# Mutating a minibinder against a Steinhofvirus nucleotide pyrophosphohydrolase

The target, Steinhofvirus nucleotide pyrophosphohydrolase: MEKTIANWFRASTPQPQPQNLSTQLGCHFEEVAEMLDTLNGHSEYAQYVLSNALNALEVLSNYCKENAGMITLEEGMRAEFLDAICDQVVTGMGCAVLHNMDPHFALIEVNRSNWSKFVNGQPVRDPNTQKIMKGPDYFKPDLSKFV

The starting 93-residue binder: SKLAERVIKEAIKQGKKILKLVKDGKVTAEAIRKAFDKILEAAGDDKELRQLIRHNADWLLKRHKKGKLKDEIKAKYYVLAFVNSITNFLLSR

Backbone model:
Amino acid sequence: MEKTIANWFRASTPQPQPQNLSTQLGCHFEEVAEMLDTLNGHSEYAQYVLSNALNALEVLSNYCKENAGMITLEEGMRAEFLDAICDQVVTGMGCAVLHNMDPHFALIEVNRSNWSKFVNGQPVRDPNTQKIMKGPDYFKPDLSKFV
Amino acid sequence: SKLAERVIKEAIKQGKKILKLVKDGKVTAEAIRKAFDKILEAAGDDKELRQLIRHNADWLLKRHKKGKLKDEIKAKYYVLAFVNSITNFLLSR
């Protein structure tokens, strides 16, 4: 199995249940909120729209994590959903490149870090919380050379 | 409705209290929790409204933990955002 981002998720959650799907949506919305948290608005209107979006995304994120099955991918919209995901990746990369960062190698570093959580290429879950444990070879990503 | 009016008024009241604490440099996690406890009390046993109020409490506590409430302008818009969140939900139903 190649150590790709997609294969990391396949290995970590080989039989996703409704809670896993909903939690992953929430995690993604939280990452968007974290990106917004790095931005500054330079007018009252700019601050207003930024704060409202930040709040809405964080509330949506927490809702998804706590309410499995209540927000799901609409049947018949699978191609549109995947296209939107791809566009988020492309435009996200664009945000970094246009700010003179190196998102390609940054993402490779993040992926290396995520795989370093595993032991012998396999997830280890806390039997009580079911969260993926950080194995003994785990390391935090260092993005400082890519900014 | 009477519930919506009661909860919206309490959210505004508590938001103003939080902004005064920010202005005075006295905002704490406990003060924020107490403010949202008052809003929860106004909500009674409305399950989804209580969940929304709790999510907003968690959100504002996170803003505080990150030091974001030290900026009075940001704090103003964060308070407005949580009040809008609660108000829009109540008016939407």
């Amino acid at each position: 199995m190649e150590k790709t981002i997609a294969n990391w998720f396949r290995a970590s959650t080989p039989q996703p249940q409704p809670q896993n799907l909903s939690t992953q949506l929430g995690c993604h919305f939280e990452e968007v909120a974290e990106m917004l948290d790095t931005l500054n608005g330079h007018s009252e209107y700019a601050q207003y729209v930024l704060s409202n979006a930040l709040n809405a995304l964080e509330v949506l994120s927490n809702y998804c994590k706590e309410n499995a099955g209540m927000i799901t991918l609409e049947e018949g919209m699978r191609a549109e959903f995947l296209d939107a995901i791809c566009d988020q990746v492309v435009t996200g990369m664009g945000c970094a490149v246009l700010h003179n960062m190196d998102p390609h190698f940054a993402l490779i570093e993040v992926n290396r870090s995520n795989w370093s959580k595993f032991v012998n290429g396999q997830p280890v879950r806390d039997p009580n919380t079911q969260k993926i444990m950080k194995g003994p070879d785990y390391f935090k990503p260092d993005l400082s050379k890519f900014v | 409705s009477k519930l919506a009016e009661r909860v919206i008024k309490e959210a505004i009241k508590q938001g103003k209290k939080i902004l005064k604490l920010v202005k005075d440099g006295k905002v704490t996690a406990e003060a924020i929790r107490k403010a949202f406890d008052k809003i929860l009390e106004a909500a009674g046993d409305d399950k989804e409204l209580r969940q929304l109020i709790r999510h907003n409490a968690d959100w504002l506590l996170k803003r505080h933990k990150k030091g974001k409430l030290k900026d009075e302008i940001k704090a103003k818009y964060y308070v407005l955002a949580f009040v809008n969140s609660i108000t829009n939900f109540l008016l939407s139903r």

All structures and outcomes here come from computation, and none was measured by experiment.

## Candidate 1

If R63A/L80Y/F82L goes into the binder, is the predicted complex more or less stable?

About equally stable, so the starting design stays. In binder helix 3, Ala63 gives up arginine's salt bridge to target Asp37 and its packing on Leu54. Positions 80 and 82, in helix 4, have little or no target contact. New bonds from binder Lys76 and Tyr77 to target Glu44 may compensate.

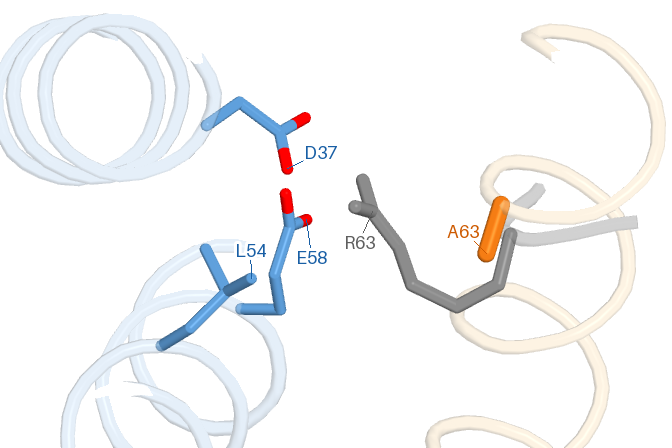
R63A near target Asp37, Leu54 and Glu58, with the old side chain gray, the new one orange and target residues blue. Dashes in these pictures mark polar contacts in a single prediction; only those that persist from model to model count as bonds in the text.

## Candidate 2

Does R54D/R63Q/K68R strengthen the binder's modelled grip on the target?

No, it weakens the grip and is set aside. Asp54 loses the salt bridge to target Glu66, Gln63 loses the one to Asp37, and Arg68, in the binder's loop, only grazes Asp37, as lysine does. Removing positive charge opposite an acidic surface probably contributes.

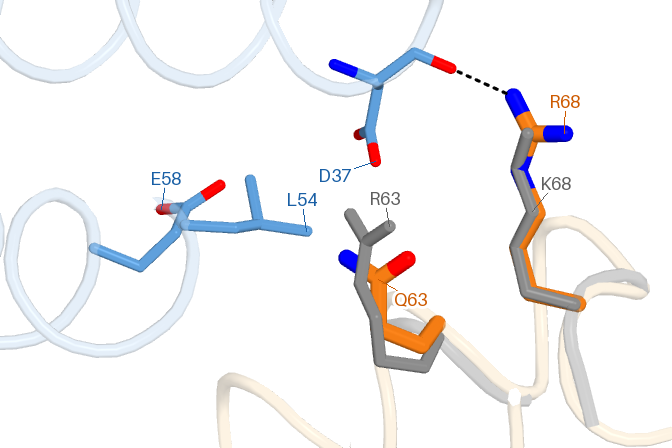
R63Q and K68R beside target Asp37, Leu54 and Glu58.

## Candidate 3

How is Q51E/Y77F/A81I predicted to change binding?

It erodes binding severely and is dropped. No reliable bound structure emerges, so only the old contacts offer clues. Binder Gln51 hydrogen-bonds to target Glu66, which glutamate could repel. Tyr77 rests on target Glu44, Gln47 and Tyr48, and Ala81 on Asn55, where isoleucine may be too bulky.

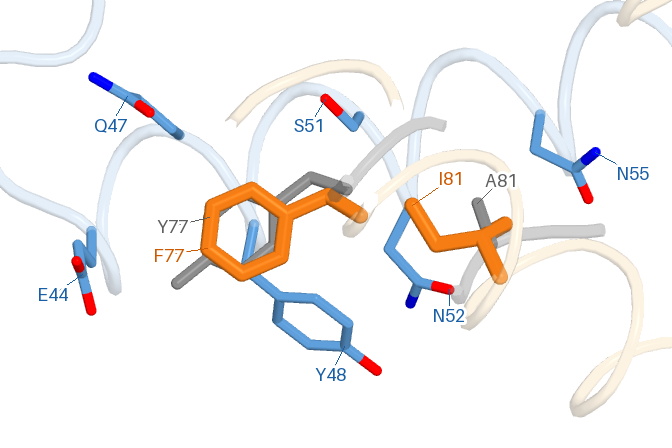
Y77F and A81I with target Glu44, Gln47, Tyr48, Ser51, Asn52 and Asn55.

## Candidate 4

Is H55L/Y77D/Y78N a predicted gain or loss for binding?

Neither one, and the starting design stands. Leu55 keeps histidine's packing on target Val59, Asn62 and Tyr63, although binder positions 51, 54 and 55 all lose their bonds to Glu66. Asp77 trades ring packing for a backbone hydrogen bond with target Ser51, which Asn78 only brushes. Neither tyrosine appears indispensable here.

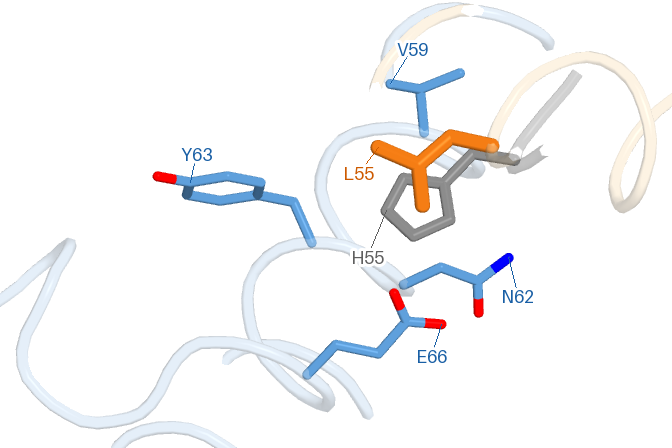
H55L against target Val59, Asn62, Tyr63 and Glu66.

## Candidate 5

Is W59S/R63H/N84W expected to make a stronger or a weaker binder?

Weaker, it seems, so it is not kept. Binder Trp59 covers target Leu54, Asn55 and Glu58, while serine reaches only Glu58. His63 keeps Leu54 but exchanges the Asp37 salt bridge for a hydrogen bond to Glu58, and Trp84 hardly meets the target. The new hydrogen bonds probably cannot replace a large buried ring.

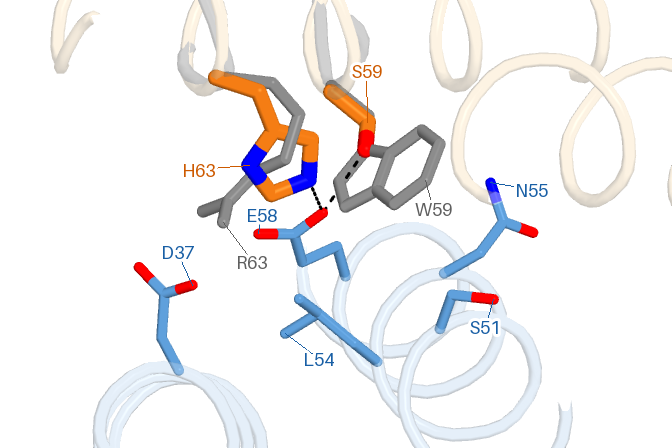
W59S and R63H facing target Asp37, Leu54, Asn55 and Glu58.

## Candidate 6

With H55Q/K68H/K74Y, is the modelled complex more or less stable?

Less stable, and the mutations are discarded. Gln55 retains target Val59 and Tyr63 but lets go of Asn62 and Glu66. His68 and Tyr74 remain as peripheral as the lysines they replace. Candidate 4 tolerates losing the Glu66 bonds, so the lost Asn62 packing or the removed positive charges are likelier causes.

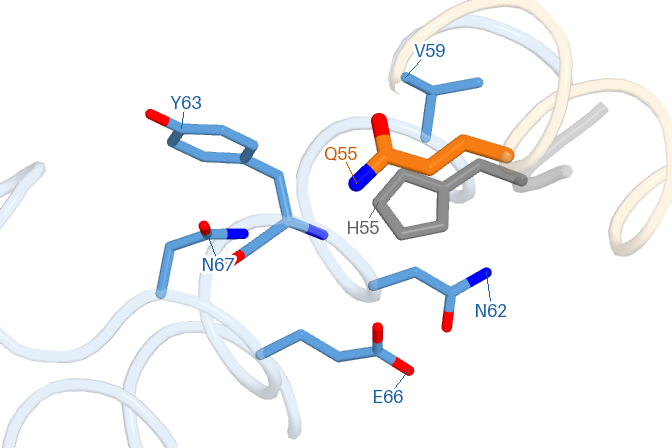
H55Q near target Val59, Asn62, Tyr63 and Glu66.

## Candidate 7

Would N56T/R63Q/Y78L tighten the predicted hold on the target?

No, it loosens it greatly, leaving no dependable docked model, and is rejected. The mutations replace binder Asn56, which hydrogen-bonds to target Asn55, along with Arg63 and Tyr78, which lies against target Ser51. Since other replacements at 63 and 78 are tolerated, Asn56 is a suspect, though it is not tested alone.

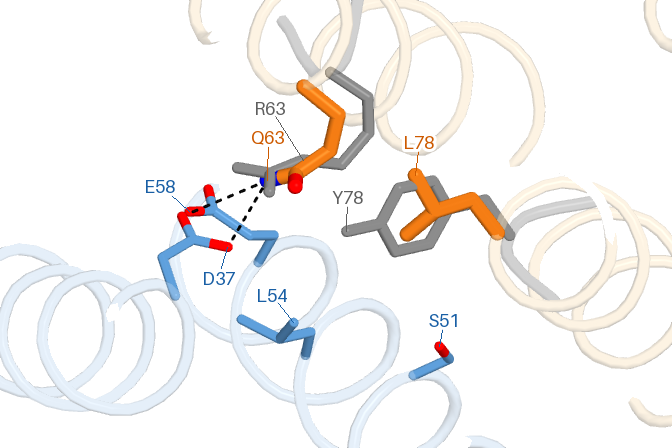
R63Q and Y78L with target Asp37, Ser51, Leu54 and Glu58.

## Candidate 8

What does K62V/R63Y/K66L do to computed binding?

It erodes binding drastically and goes no further. The binder can no longer be placed with confidence. Its Lys62, Arg63 and Lys66 together form salt bridges with target Glu30, Glu34, Asp37 and Glu58. Uncharged, largely hydrophobic replacements would plausibly leave this acidic patch without partners.

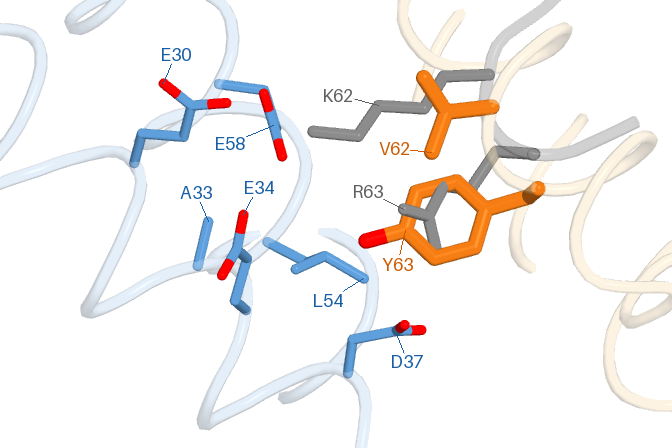
R63Y and K62V opposite target Glu30, Glu34, Asp37 and Glu58.

## Candidate 9

Would W59N/R63V/K66H be a gain or a loss for modelled binding?

A large loss, with no trustworthy complex, so the starting design remains. Asn59 lacks the ring that covers target Leu54, while Val63 and the mostly neutral His66 are poor partners for target Asp37 and Glu34. Losing packing and charge pairing together may be more than the interface can absorb.

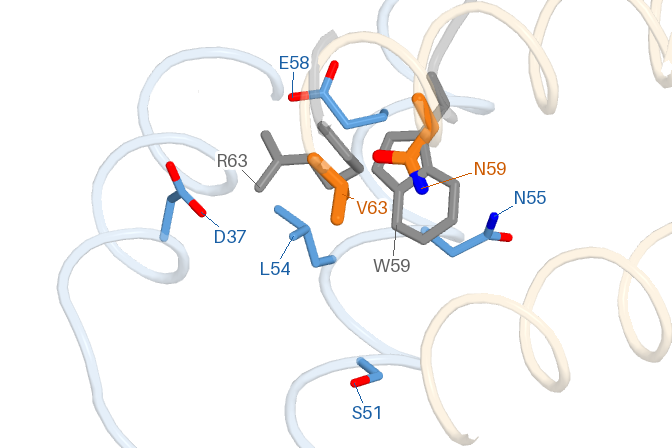
W59N and R63V near target Asp37, Leu54, Asn55 and Glu58.

## Candidate 10

Is the N56P/R63Q/Y77F variant predicted to bind more strongly or more weakly?

Far more weakly, it seems. Its placement is uncertain, and it is left behind. Proline cannot reproduce binder Asn56's hydrogen bond to target Asn55 and probably distorts helix 3. Gln63 also removes a charge and Phe77 a hydroxyl, so the blame cannot be apportioned.

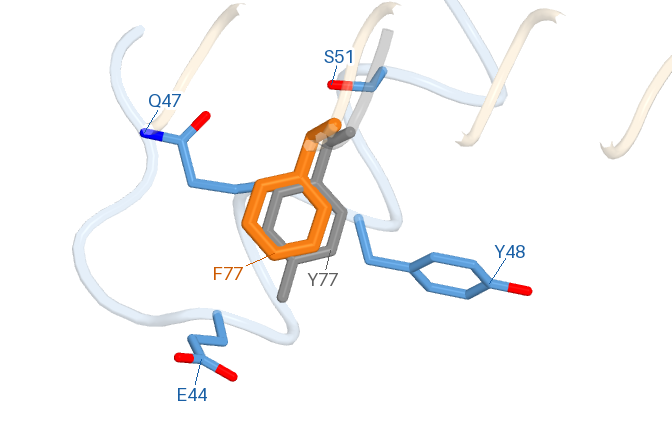
Y77F beside target Glu44, Gln47, Tyr48 and Ser51.

## Candidate 11

Does H55M/K68Y/K74W make the computed complex more or less stable?

Less stable, so nothing carries forward. Like glutamine, Met55 holds target Val59 and Tyr63 but loses Asn62 and Glu66. Tyr68 now leans on target Asp37, and Trp74 on Asn40 and Gln47. This extra aromatic packing apparently fails to offset the changes at 55 or the loss of the lysines.

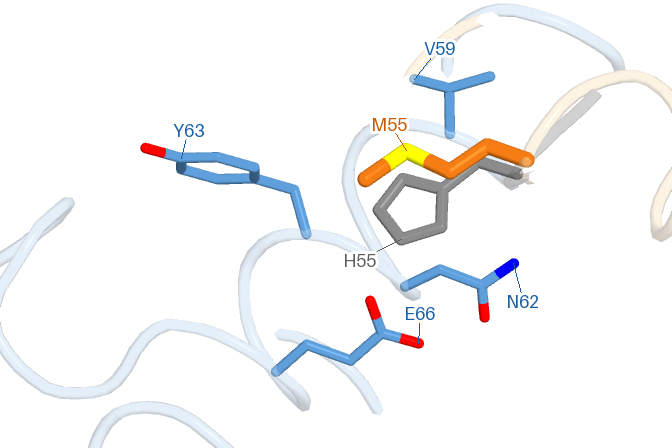
H55M with target Val59, Asn62, Tyr63 and Glu66.

## Candidate 12

Is L52K/K68F/L80E expected to strengthen the binder's grip?

No, it weakens it sharply and is abandoned, with no credible bound arrangement. Binder Leu52 lightly touches target Val59, Lys68 skims Asp37, and Leu80 has no lasting contact, so the contacts explain little. Replacing leucines with charged residues may disturb the binder's own fold.

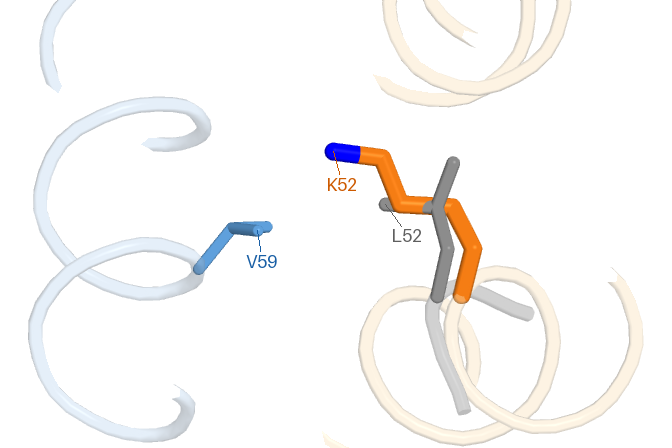
L52K next to target Val59.

## Candidate 13

How does D58A/W59F/F82M affect predicted binding?

It boosts binding greatly and becomes the best design so far. Phe59 covers target Leu54, Asn55 and Glu58 as tryptophan does, and Met82 still only brushes Asn55. Ala58, just reaching target Asn62, removes a negative charge near an acidic surface, which may ease repulsion. Binder Arg63 gains a salt bridge to target Glu58, while Arg54 loses Glu66 and Lys62 loses Glu34. No single mutation can be credited.

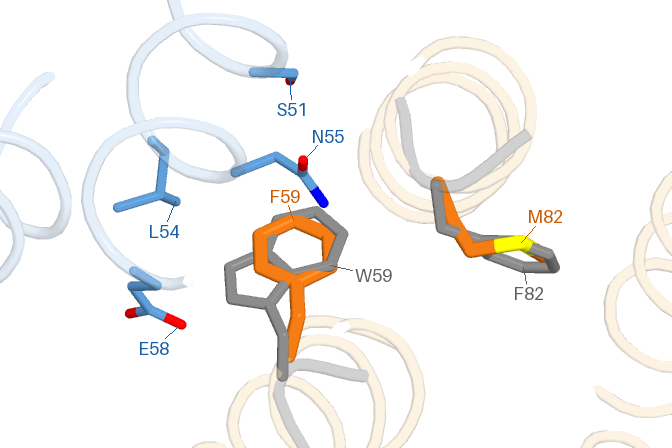
W59F and F82M with target Ser51, Leu54, Asn55 and Glu58.

## Candidate 14

Added to candidate 13, is K68L/Y77I/A81M a predicted gain or loss?

A large loss, so candidate 13 stays. Leu68 forfeits the hydrogen bond that Lys68 now makes to target Asp37's backbone, and binder Lys66 loses its salt bridge there. Ile77 keeps only Gln47 of the tyrosine's target partners. Met81 spreads onto target Tyr48 and Asn52, but its bulk may crowd a spot that suits alanine.

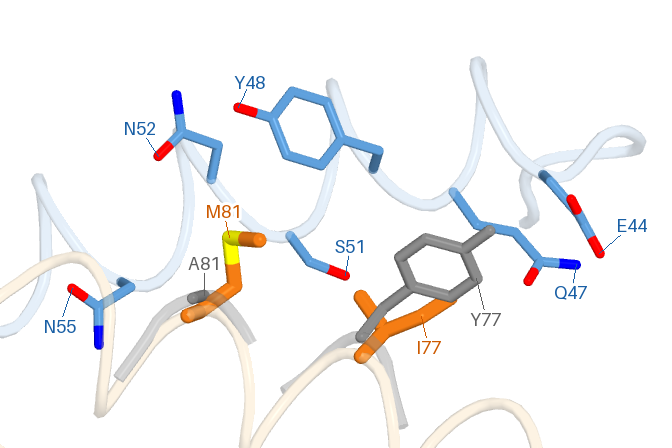
A81M and Y77I facing target Glu44, Gln47, Tyr48, Ser51, Asn52 and Asn55.

## Candidate 15

Does F59S/R63N/I73Q make a stronger or a weaker modelled binder than candidate 13?

Much weaker, it seems, and it is not adopted. Ser59 again contacts only target Glu58. Asn63 loses the salt bridges to Asp37 and Glu58 and scarcely reaches Leu54. Gln73 adds a hydrogen bond to target Gln47, but that probably cannot repay the lost charge pairing and the uncovered Leu54.

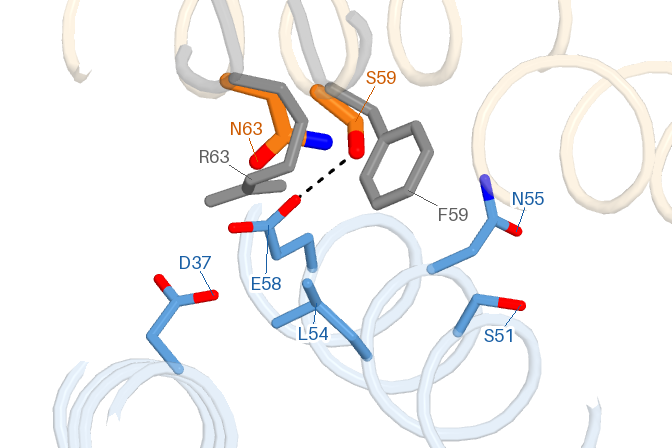
F59S and R63N near target Asp37, Leu54, Asn55 and Glu58.

## Candidate 16

If Y77T/Y78W/S85T goes into candidate 13, is the predicted complex more or less stable?

Much less stable, so the best design so far is unchanged. Thr77 and Trp78 hydrogen-bond to target Ser51, and Thr85 to Asn55. However, position 77 loses target Glu44, and binder Ala81 no longer rests on Ser51. The new groups may spoil the close fit of helix 4, though the contacts hardly explain so large a drop.

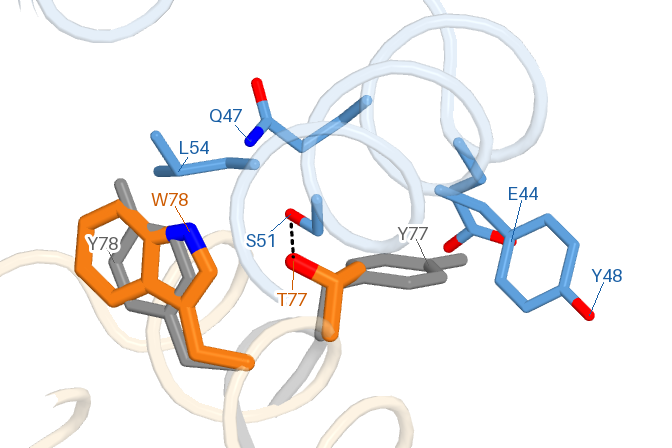
Y77T and Y78W with target Glu44, Gln47, Tyr48 and Ser51.

## Candidate 17

Would V83I/N84A/L90A strengthen candidate 13's computed grip?

Yes, it strengthens binding, and the mutations are kept. None of the new helix 4 residues steadily touches the target, and Ala84 even gives up faint contacts with target Tyr48 and Asn52. Elsewhere, binder Leu52 settles on target Val59, while Lys76 forms a salt bridge and Tyr77 a hydrogen bond with Glu44. The benefit is probably indirect, perhaps through better helix stability or positioning.

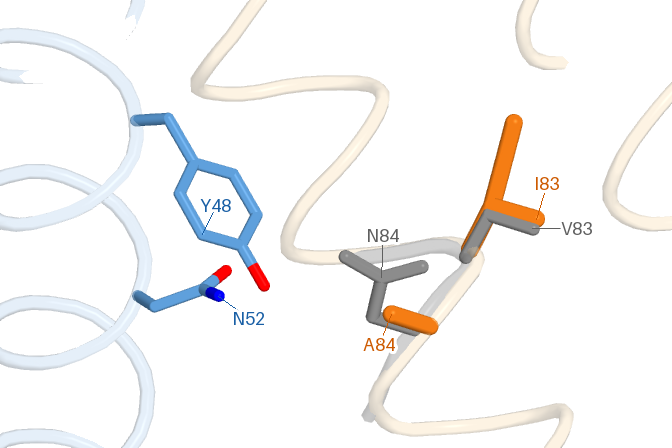
N84A and V83I near target Tyr48 and Asn52.

## What this target wants from a binder

The best design overall is candidate 17, which carries D58A/W59F/F82M/V83I/N84A/L90A and is predicted to bind far better than the start, with a confidently modelled interface.

Its sequence: SKLAERVIKEAIKQGKKILKLVKDGKVTAEAIRKAFDKILEAAGDDKELRQLIRHNAAFLLKRHKKGKLKDEIKAKYYVLAMIASITNFALSR

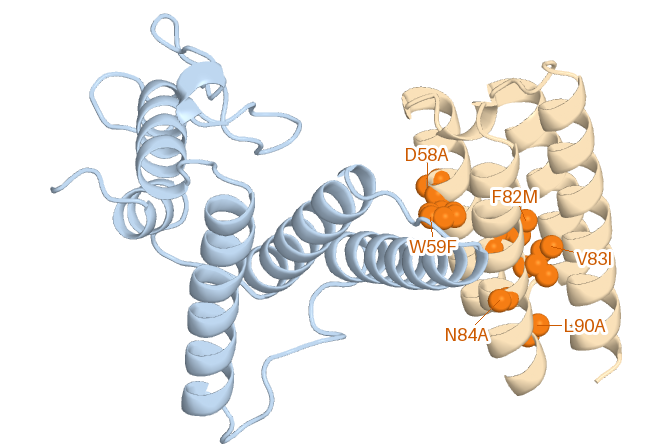
The whole final complex, with the target pale blue, the binder pale orange and side chains that differ from the start as orange spheres.

Since every candidate combines mutations, preferences at single positions are inferences. On binder helix 3, the predictions favor an aromatic ring at 59 over target Leu54, Asn55 and Glu58, and Asn56 bonded to target Asn55. Position 55 suits histidine, or perhaps leucine, spanning target Val59, Asn62 and Tyr63, with Leu52 alongside and Gln51 reaching target Glu66.

They also favor positive charge from binder Lys62, Arg63 and Lys66 facing target Glu30, Glu34, Asp37 and Glu58, with loop Lys68 on Asp37's backbone. Individual salt bridges can be spared, but stripping the cluster fares badly. On helix 4, the preferred arrangement has Lys76 and Tyr77 at target Glu44, Tyr78 on Ser51, and a small Ala81 against Ser51 and Asn55.

The predictions argue against small polar residues at 59, replacing Asn56, enlarging Ala81, and adding acidic residues at 51 or 54 near target Glu66. Extra hydrogen bonds or aromatic contacts at the rim do not appear to make up for lost central packing and charge pairing.